# Reshaping a minibinder against a Rotaria sordida Hint domain-containing protein

The starting design was a helical, 94-residue minibinder set against a Hint domain-containing protein from Rotaria sordida. All structures and binding outcomes here were computed, not measured.

Target: MFFEQRSEVTLVKTPICFSGDSWLQLSDGRRQNIEQLQSGENLLAFDGSNVVASEIMFILDKNAYAQALFYTLETASNHTISLSAEHLIPVVSEKGISIYIPVERIKAGHHSLYVLSDDGILSQSLVIRVSIQMKIGYFAPLTTSETVLVNNVVASCFSHVHNIAMAQLSMTPVRWYYKVARYFGFMKHFDSRNDILSQNGLHWIPQIMFNLV

Starting binder: SKMEEIEEKLVELLKEILDAKSEKEEEKAFKKALKYLKENEEIAIIYYNPFAALLIEAGMKDYAKRILEAVLESKYANDILKKMAKQLLKEINQ

A model of the two together, with the target as the first chain:
């Protein structure tokens, strides 16, 4: 007799999430758990060549308590990152070609990730293991550069289901609004320190702007 | 670019509204901003809701309402922009 127990896994609606056990490095060198990120914080990101500082505009989607499935990538340098299947991440192929691909297309032994060492050196590290893991919590930070370092691994803030041209078109007024709001101190809709910090789910502004509801 | 020109001009126009010393000066600055938005409506329509949201937070709900109503009437606003305008109008009425 087979006993089949169906787990009640919260379906992650936003395909650009990182697992809740992720951390990010602030531009001042401190490490911060992804759950504790706040709008306006400066953290390490990637401009296509160099590690740069970038600012978090908001957390598009978050849930600290829900279980979700992630792809977990482990590299030869002991870097580890857990993110959703459709998440874009820059890899280097065996031929040395750098491209953004969905995480689900990454193959151990064939792709390298861009990783930041504790010495602050950006390098390539071969993926040695790919696994699917159940983890508690998911978070989708969005930065002004649209890239981010998570656990010292370079990743995109976007998935392959978001066309880059379409994402930039819909993000242009959001970036302008964020910059202007910050300049004048009009941060009500971006400030996660009010009761909004305890609220899980999609941020209402990008829900409407991206038609994610 | 034309988008960057609009973005820079909108910051200037917002500053004029916020820096106004009287209700008369404030209304004049707002009318200038509204005229600019309408003259550039096809490209500027994506900035109407953000501009209104900034005015709401500045305490200028009546001005914001006029911009949001213009979104709802615009032939250049898609359903997404109109949905956001309706949400911001709901915020004004709370």
């Amino acid at each position: 007799m087979f006993f089949e127990q169906r787990s009640e896994v919260t379906l992650v609606k936003t395909p650009i999430c990182f697992s809740g056990d992720s951390w990010l490095q602030l531009s001042d060198g401190r490490r911060q758990n992804i759950e504790q990120l706040q709008s306006g914080e400066n953290l390490l990101a990637f401009d296509g060549s160099n590690v740069v500082a970038s600012e978090i505009m908001f957390i598009l989607d978050k849930n600290a308590y829900a279980q979700a499935l992630f792809y977990t990538l482990e590299t030869a340098s002991n870097h580890t990152i857990s993110l959703s299947a459709e998440h874009l991440i820059p890899v280097v192929s065996e031929k040395g070609i750098s491209i953004y691909i969905p995480v689900e297309r990454i193959k151990a032994g064939h792709h390298s990730l861009y990783v930041l060492s504790d010495d602050g050196i950006l390098s390539q590290s071969l993926v040695i293991r790919v696994s699917i893991q159940m983890k508690i919590g998911y978070f989708a930070p969005l930065t002004t550069s649209e890239t981010v370092l998570v656990n010292n691994v370079v990743a995109s803030c976007f998935s392959h289901v978001h066309n880059i041209a379409m994402a930039q078109l819909s993000m242009t007024p959001v970036r302008w609004y964020y910059k202007v709001a910050r300049y004048f101190g009009f941060m009500k809709h971006f400030d996660s320190r009010n009761d909004i910090l305890s609220q899980n789910g999609l941020h209402w502004i990008p829900q409407i702007m991206f038609n994610l509801v | 670019s034309k988008m960057e020109e609009i973005e820079e001009k909108l910051v200037e126009l917002l500053k004029e509204i916020l820096d106004a010393k009287s209700e008369k000066e404030e209304e004049k600055a707002f009318k200038k901003a509204l005229k600019y938005l309408k003259e550039n409506e096809e490209i500027a329509i994506i900035y109407y809701n953000p501009f209104a949201a900034l005015l709401i937070e500045a305490g200028m709900k009546d001005y914001a309402k006029r911009i949001l109503e213009a979104v709802l009437e615009s032939k250049y606003a898609n359903d997404i922009l109109k949905k956001m305008a309706k949400q911001l109008l709901k915020e004004i009425n709370q």

The binder's first helix lay along target W176 and F184. Its second covered target P173 through K188, with binder L54 among mostly hydrophobic side chains. Its fourth reached target W204, I208 and M209, while binder E91 paired with target K188. Below, residues numbered above 94 belong to the target, and all others to the binder.

## M3A and K83R

Swapped into the starting design, M3A and K83R left predicted binding about the same. A3 lost methionine's faint touch on target T172, and R83 grazed I208 and N211 as lysine had. Both positions were peripheral, and neither change was kept.

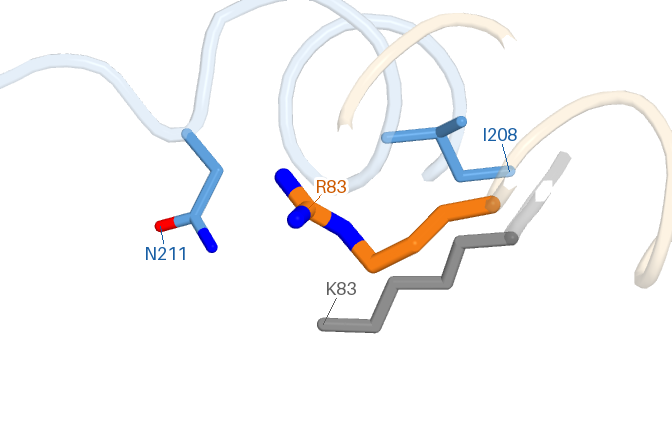
K83R beside target I208 and N211, with the old side chain gray, the new one orange and target residues blue. Dashes in these pictures mark polar contacts in a single prediction; the discussion ignores those that don't recur across predictions.

## E7Y and P50W

With E7Y and P50W, predicted binding fell sharply. Binder E7 and P50 had both rested against target W176, and P50 also against Y177. The variant could not be placed reliably, so crowding by the larger rings was only a possible explanation.

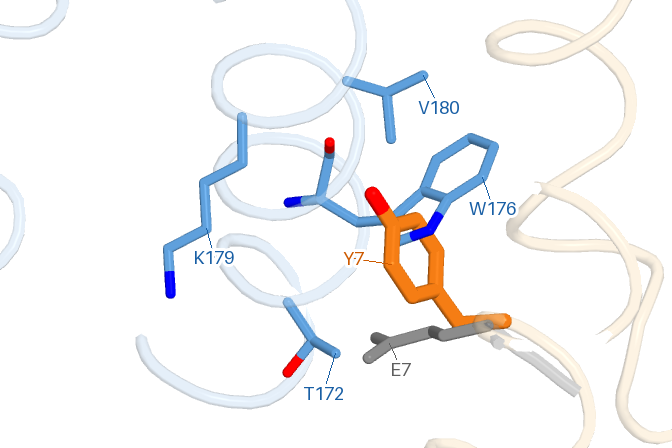
E7Y overlaid on the earlier pose, near target T172, W176, K179 and V180.

## E57S and A58N

When E57S and A58N were applied, predicted binding went up. In the second helix, S57 gave up glutamate's hydrogen bonds to the target backbone at M187 and K188, kept F186 and reached H189. N58 met F186 as alanine had. The pose shifted, bringing binder L88 against W204 and separating E91 from K188 and H189.

The smaller serine may have let the helices resettle, though neither change was tested alone. This variant became the current lead.

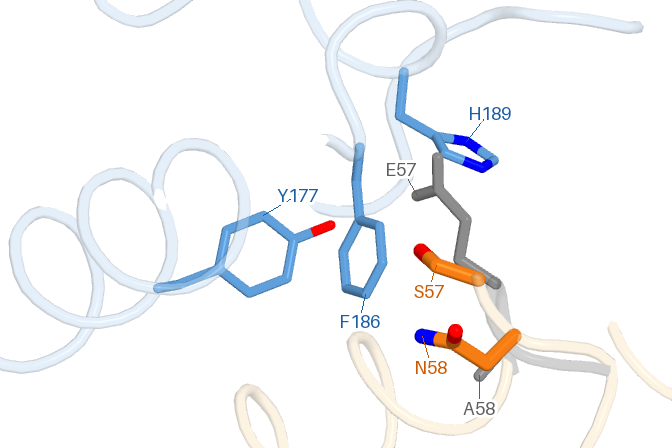
E57S and A58N near target Y177, F186 and H189.

## Y47A and L54F

With Y47A and L54F present, the binder's modeled hold loosened greatly. Binder Y47 had covered target P173 and W176, whereas alanine only brushed W176. F54 kept Y177, V180 and A181 but lost W176 and F186. The pose shifted, and E7 lost its backbone hydrogen bond to W176. Removing one ring and adding another probably spoiled the fit around that tryptophan.

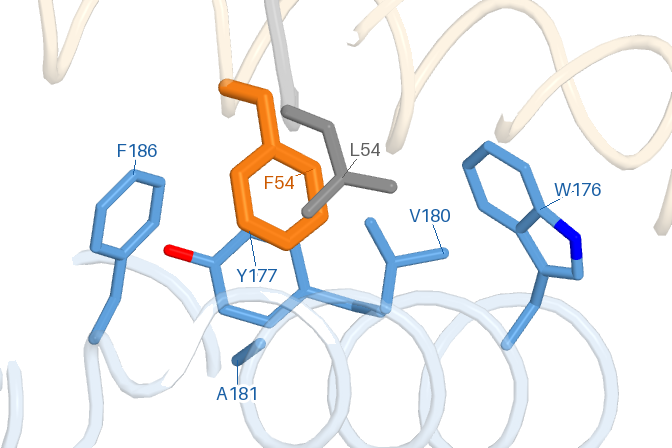
L54F among target W176, Y177, V180, A181 and F186.

## E7Q and F51L

Predicted binding strength for the E7Q and F51L variant seemed level with the current lead. Q7 preserved both the packing and the backbone hydrogen bond with target W176, suggesting that glutamate's charge was dispensable. Binder position 51 only skimmed W176 with either side chain. The lead stayed.

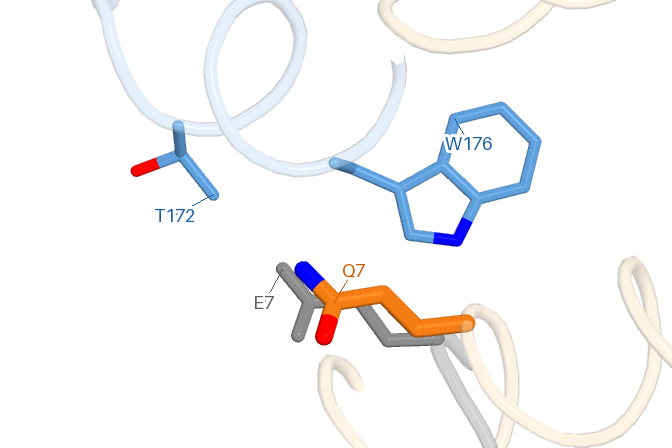
E7Q beside target T172 and W176.

## E7W and L10F

When E7W and L10F were modeled, the complex was strongly destabilized. Both first-helix positions had leaned on target W176, and no dependable arrangement emerged for the variant. Extra aromatic bulk may not have fitted there, but either change could have been responsible.

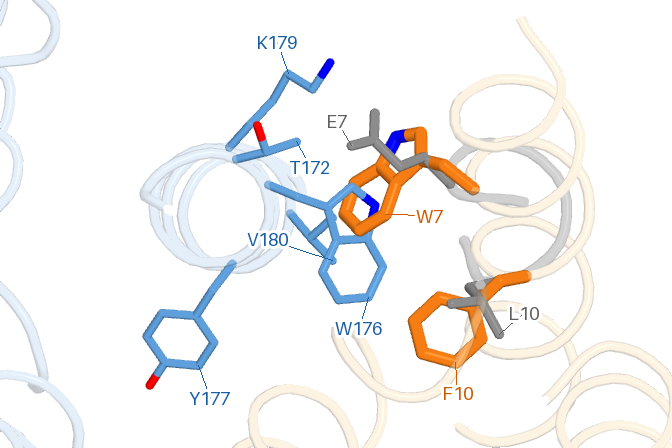
E7W and L10F overlaid on the earlier pose, near target W176, Y177 and V180.

## E7T and L54R

Introduced together, E7T and L54R barely altered predicted binding. The binder, however, took a different pose. T7 met target V180 instead of W176, while R54 left leucine's hydrophobic site to lie against F184 and hydrogen-bond to the Y183 backbone. The tie therefore did not show that the original site accepted a charge, and the lead stayed.

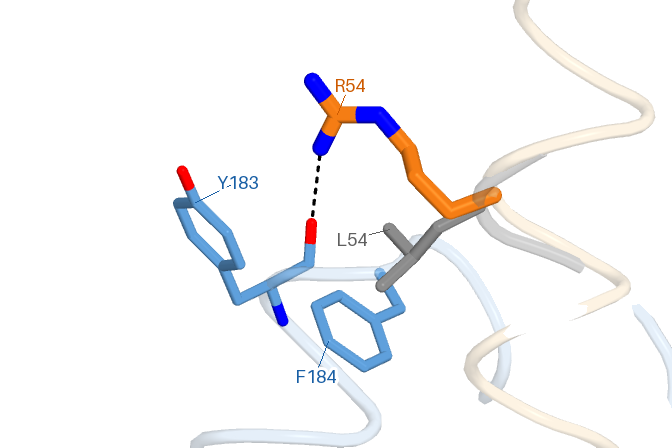
L54R beside target Y183 and F184.

## L18V and A53R

Predicted binding went down with L18V and A53R. In the first helix, the shorter valine lost leucine's contact with target F184. R53 kept Y177 and reached W204, but binder L88 lost W204. The arginine may simply have displaced a useful hydrophobic contact.

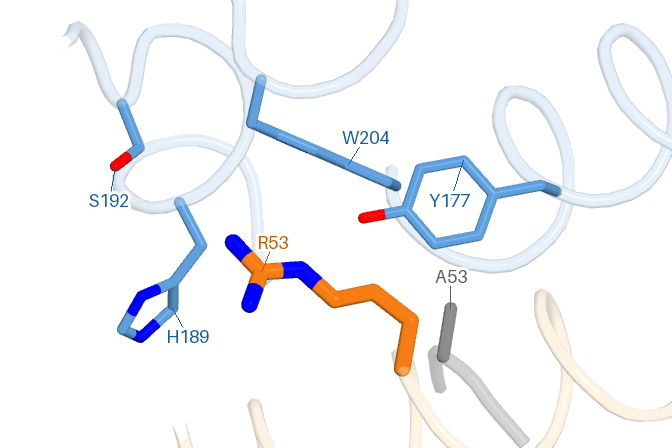
A53R near target Y177, H189, S192 and W204.

## K83R and L88W

Once K83R and L88W were applied, predicted binding stayed roughly flat. R83 only grazed target L212. In the fourth helix, W88 kept W204, exchanged I208 for L202 and hydrogen-bonded to Q207. The new contacts apparently just offset what was lost, and neither change was kept.

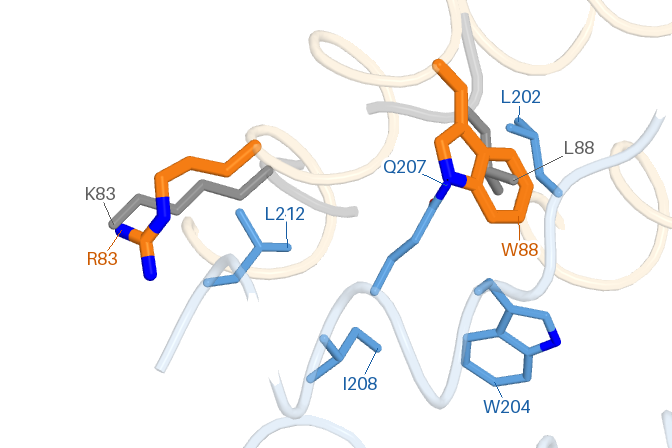
L88W and K83R near target L202, W204, Q207, I208 and L212.

## L14G and S57D

Given L14G and S57D, the binder's predicted grip weakened. G14 lost leucine's contact with target F184, and glycine also tends to destabilize helices. D57 traded F186 and H189 for a hydrogen bond to Y177 and a salt bridge with R193, while binder L54 lost W176 and A181. The polar gains seemingly could not repay the lost packing.

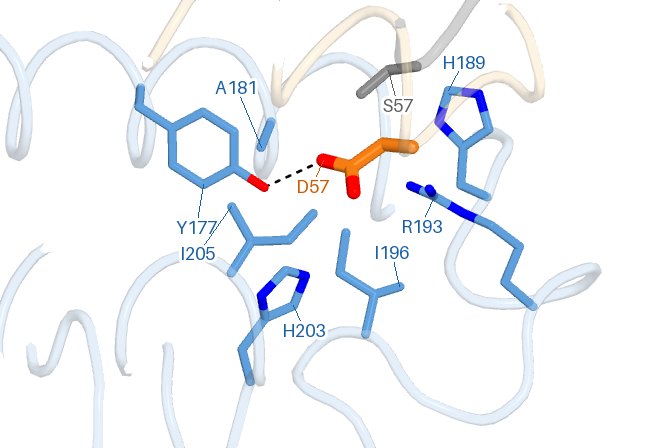
S57D near target Y177, H189 and R193.

## Q87A and L88F

Predicted binding for the Q87A and L88F variant was far stronger than for the current lead. Binder Q87 had touched target I208, whereas A87 sat against W204. F88 kept W204 and exchanged I208 for H189 and I205. Elsewhere, binder M3 gained T172, L18 gained F186 and I56 gained H189.

Phenylalanine plausibly bridged the target's histidine and tryptophan rings, with alanine leaving it room, though their contributions were not separated. Both changes entered the current lead.

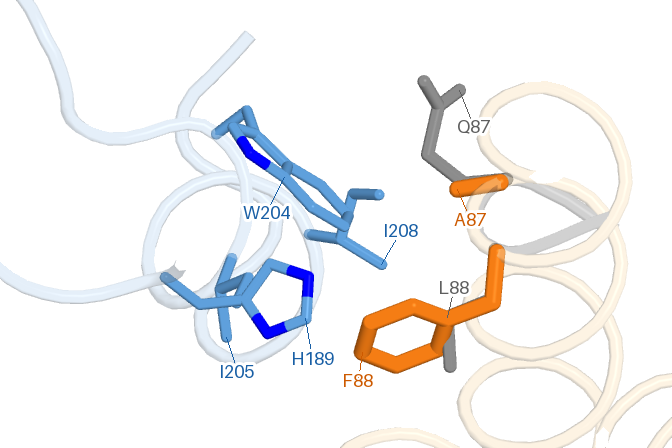
L88F and Q87A near target H189, W204, I205 and I208.

## E26K and L54F

When E26K and L54F were modeled, the complex became much less stable. Binder position 26 had no lasting target contact before or after. F54 retained all of leucine's partners, but the pose shifted, pulling binder L18 and S57 off F186, and I56 off H189. Since both L54F variants fared badly, the ring was the likelier cause, perhaps too bulky for this seat.

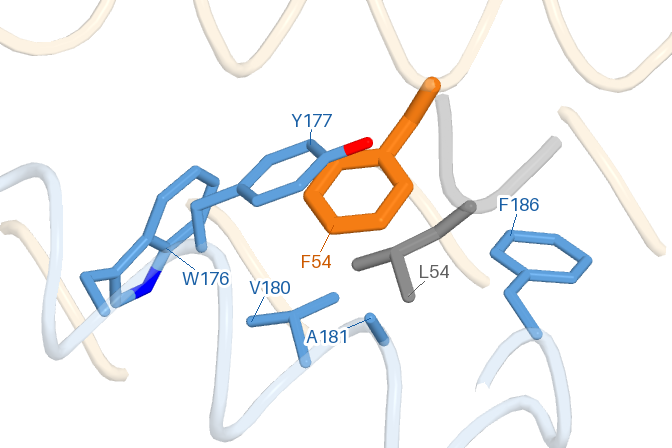
L54F surrounded by target W176, Y177, V180, A181 and F186.

## I80N and F88L

Swapped into the current lead, I80N and F88L severely impaired predicted binding. N80 replaced light hydrophobic contacts with a hydrogen bond to target Q168. L88 returned to W204 and I208, abandoning H189 and I205, and binder I56 also lost H189. This supported a role for phenylalanine at 88, although I80N may have shared the blame.

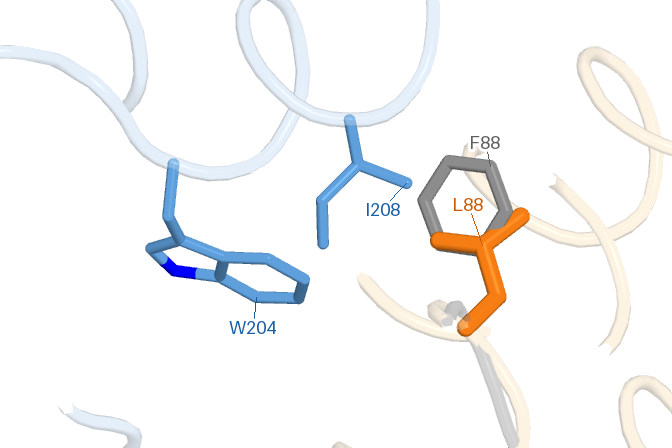
F88L beside target W204 and I208.

## E7I and L18Y

With E7I and L18Y, predicted binding declined. I7 still touched target W176 but lost the backbone hydrogen bond, while Y18 met F184 and F186 just as leucine had. Binder M3 lost T172, P50 lost Y177 and I56 lost H189. A small reseating may have been responsible, but the contacts did not single out either change.

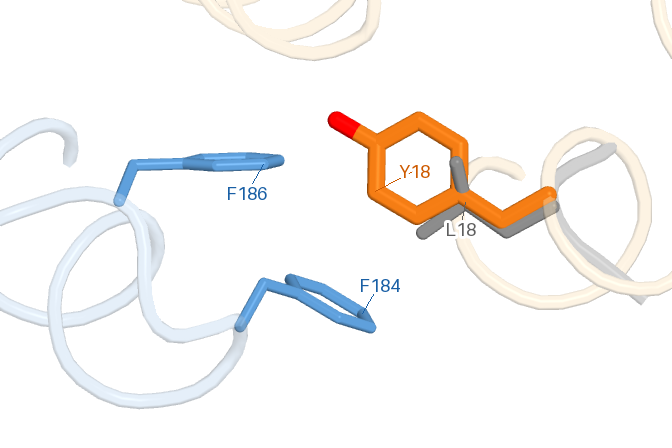
L18Y beside target F184 and F186.

## K83L and E91L

Adding K83L and E91L was predicted to weaken binding greatly. L83 left target I208 and only brushed L212. In the current lead, binder E91 had regained its salt bridge with K188 and hydrogen bond to H189. Leucine could make neither and lay against W204 and I208 instead. Losing that polar anchor probably mattered, though it was not isolated.

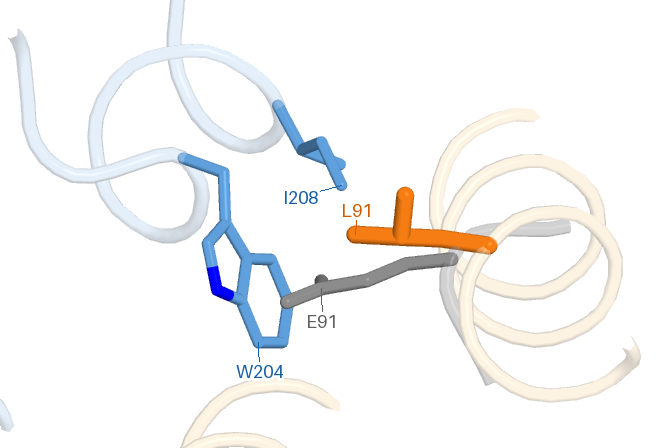
E91L near target W204 and I208.

## What this target wants from a binder

The best design carried E57S, A58N, Q87A and L88F. It had a confidently modeled interface and was predicted to bind far better than the start.

Final binder: SKMEEIEEKLVELLKEILDAKSEKEEEKAFKKALKYLKENEEIAIIYYNPFAALLISNGMKDYAKRILEAVLESKYANDILKKMAKAFLKEINQ

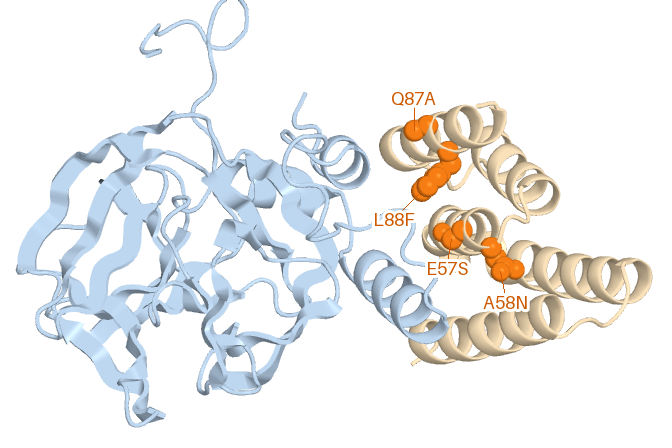
The final complex, with the target pale blue, the binder pale orange and side chains that differ from the start as orange spheres.

The predictions favored close hydrophobic packing around the target's aromatic residues. Binder L10, V11, Y47 and P50 surrounded target W176, alongside glutamate or glutamine at position 7. Leucines at 14 and 18 covered F184, and L54 occupied the patch formed by W176, Y177, V180, A181 and F186.

Around target F186, H189 and W204, they favored serine at 57 paired with asparagine at 58, and alanine at 87 paired with phenylalanine at 88. They also favored keeping an acidic residue at 91, facing K188 and H189.

They disfavored variants with added aromatic bulk near W176, including phenylalanine at 54, with shortened side chains facing F184, or with leucine at 91. Because the changes came in pairs, these preferences remained inferences. New contacts did not reliably improve predicted binding, and variants that pulled binder I56 away from target H189 consistently fared worse.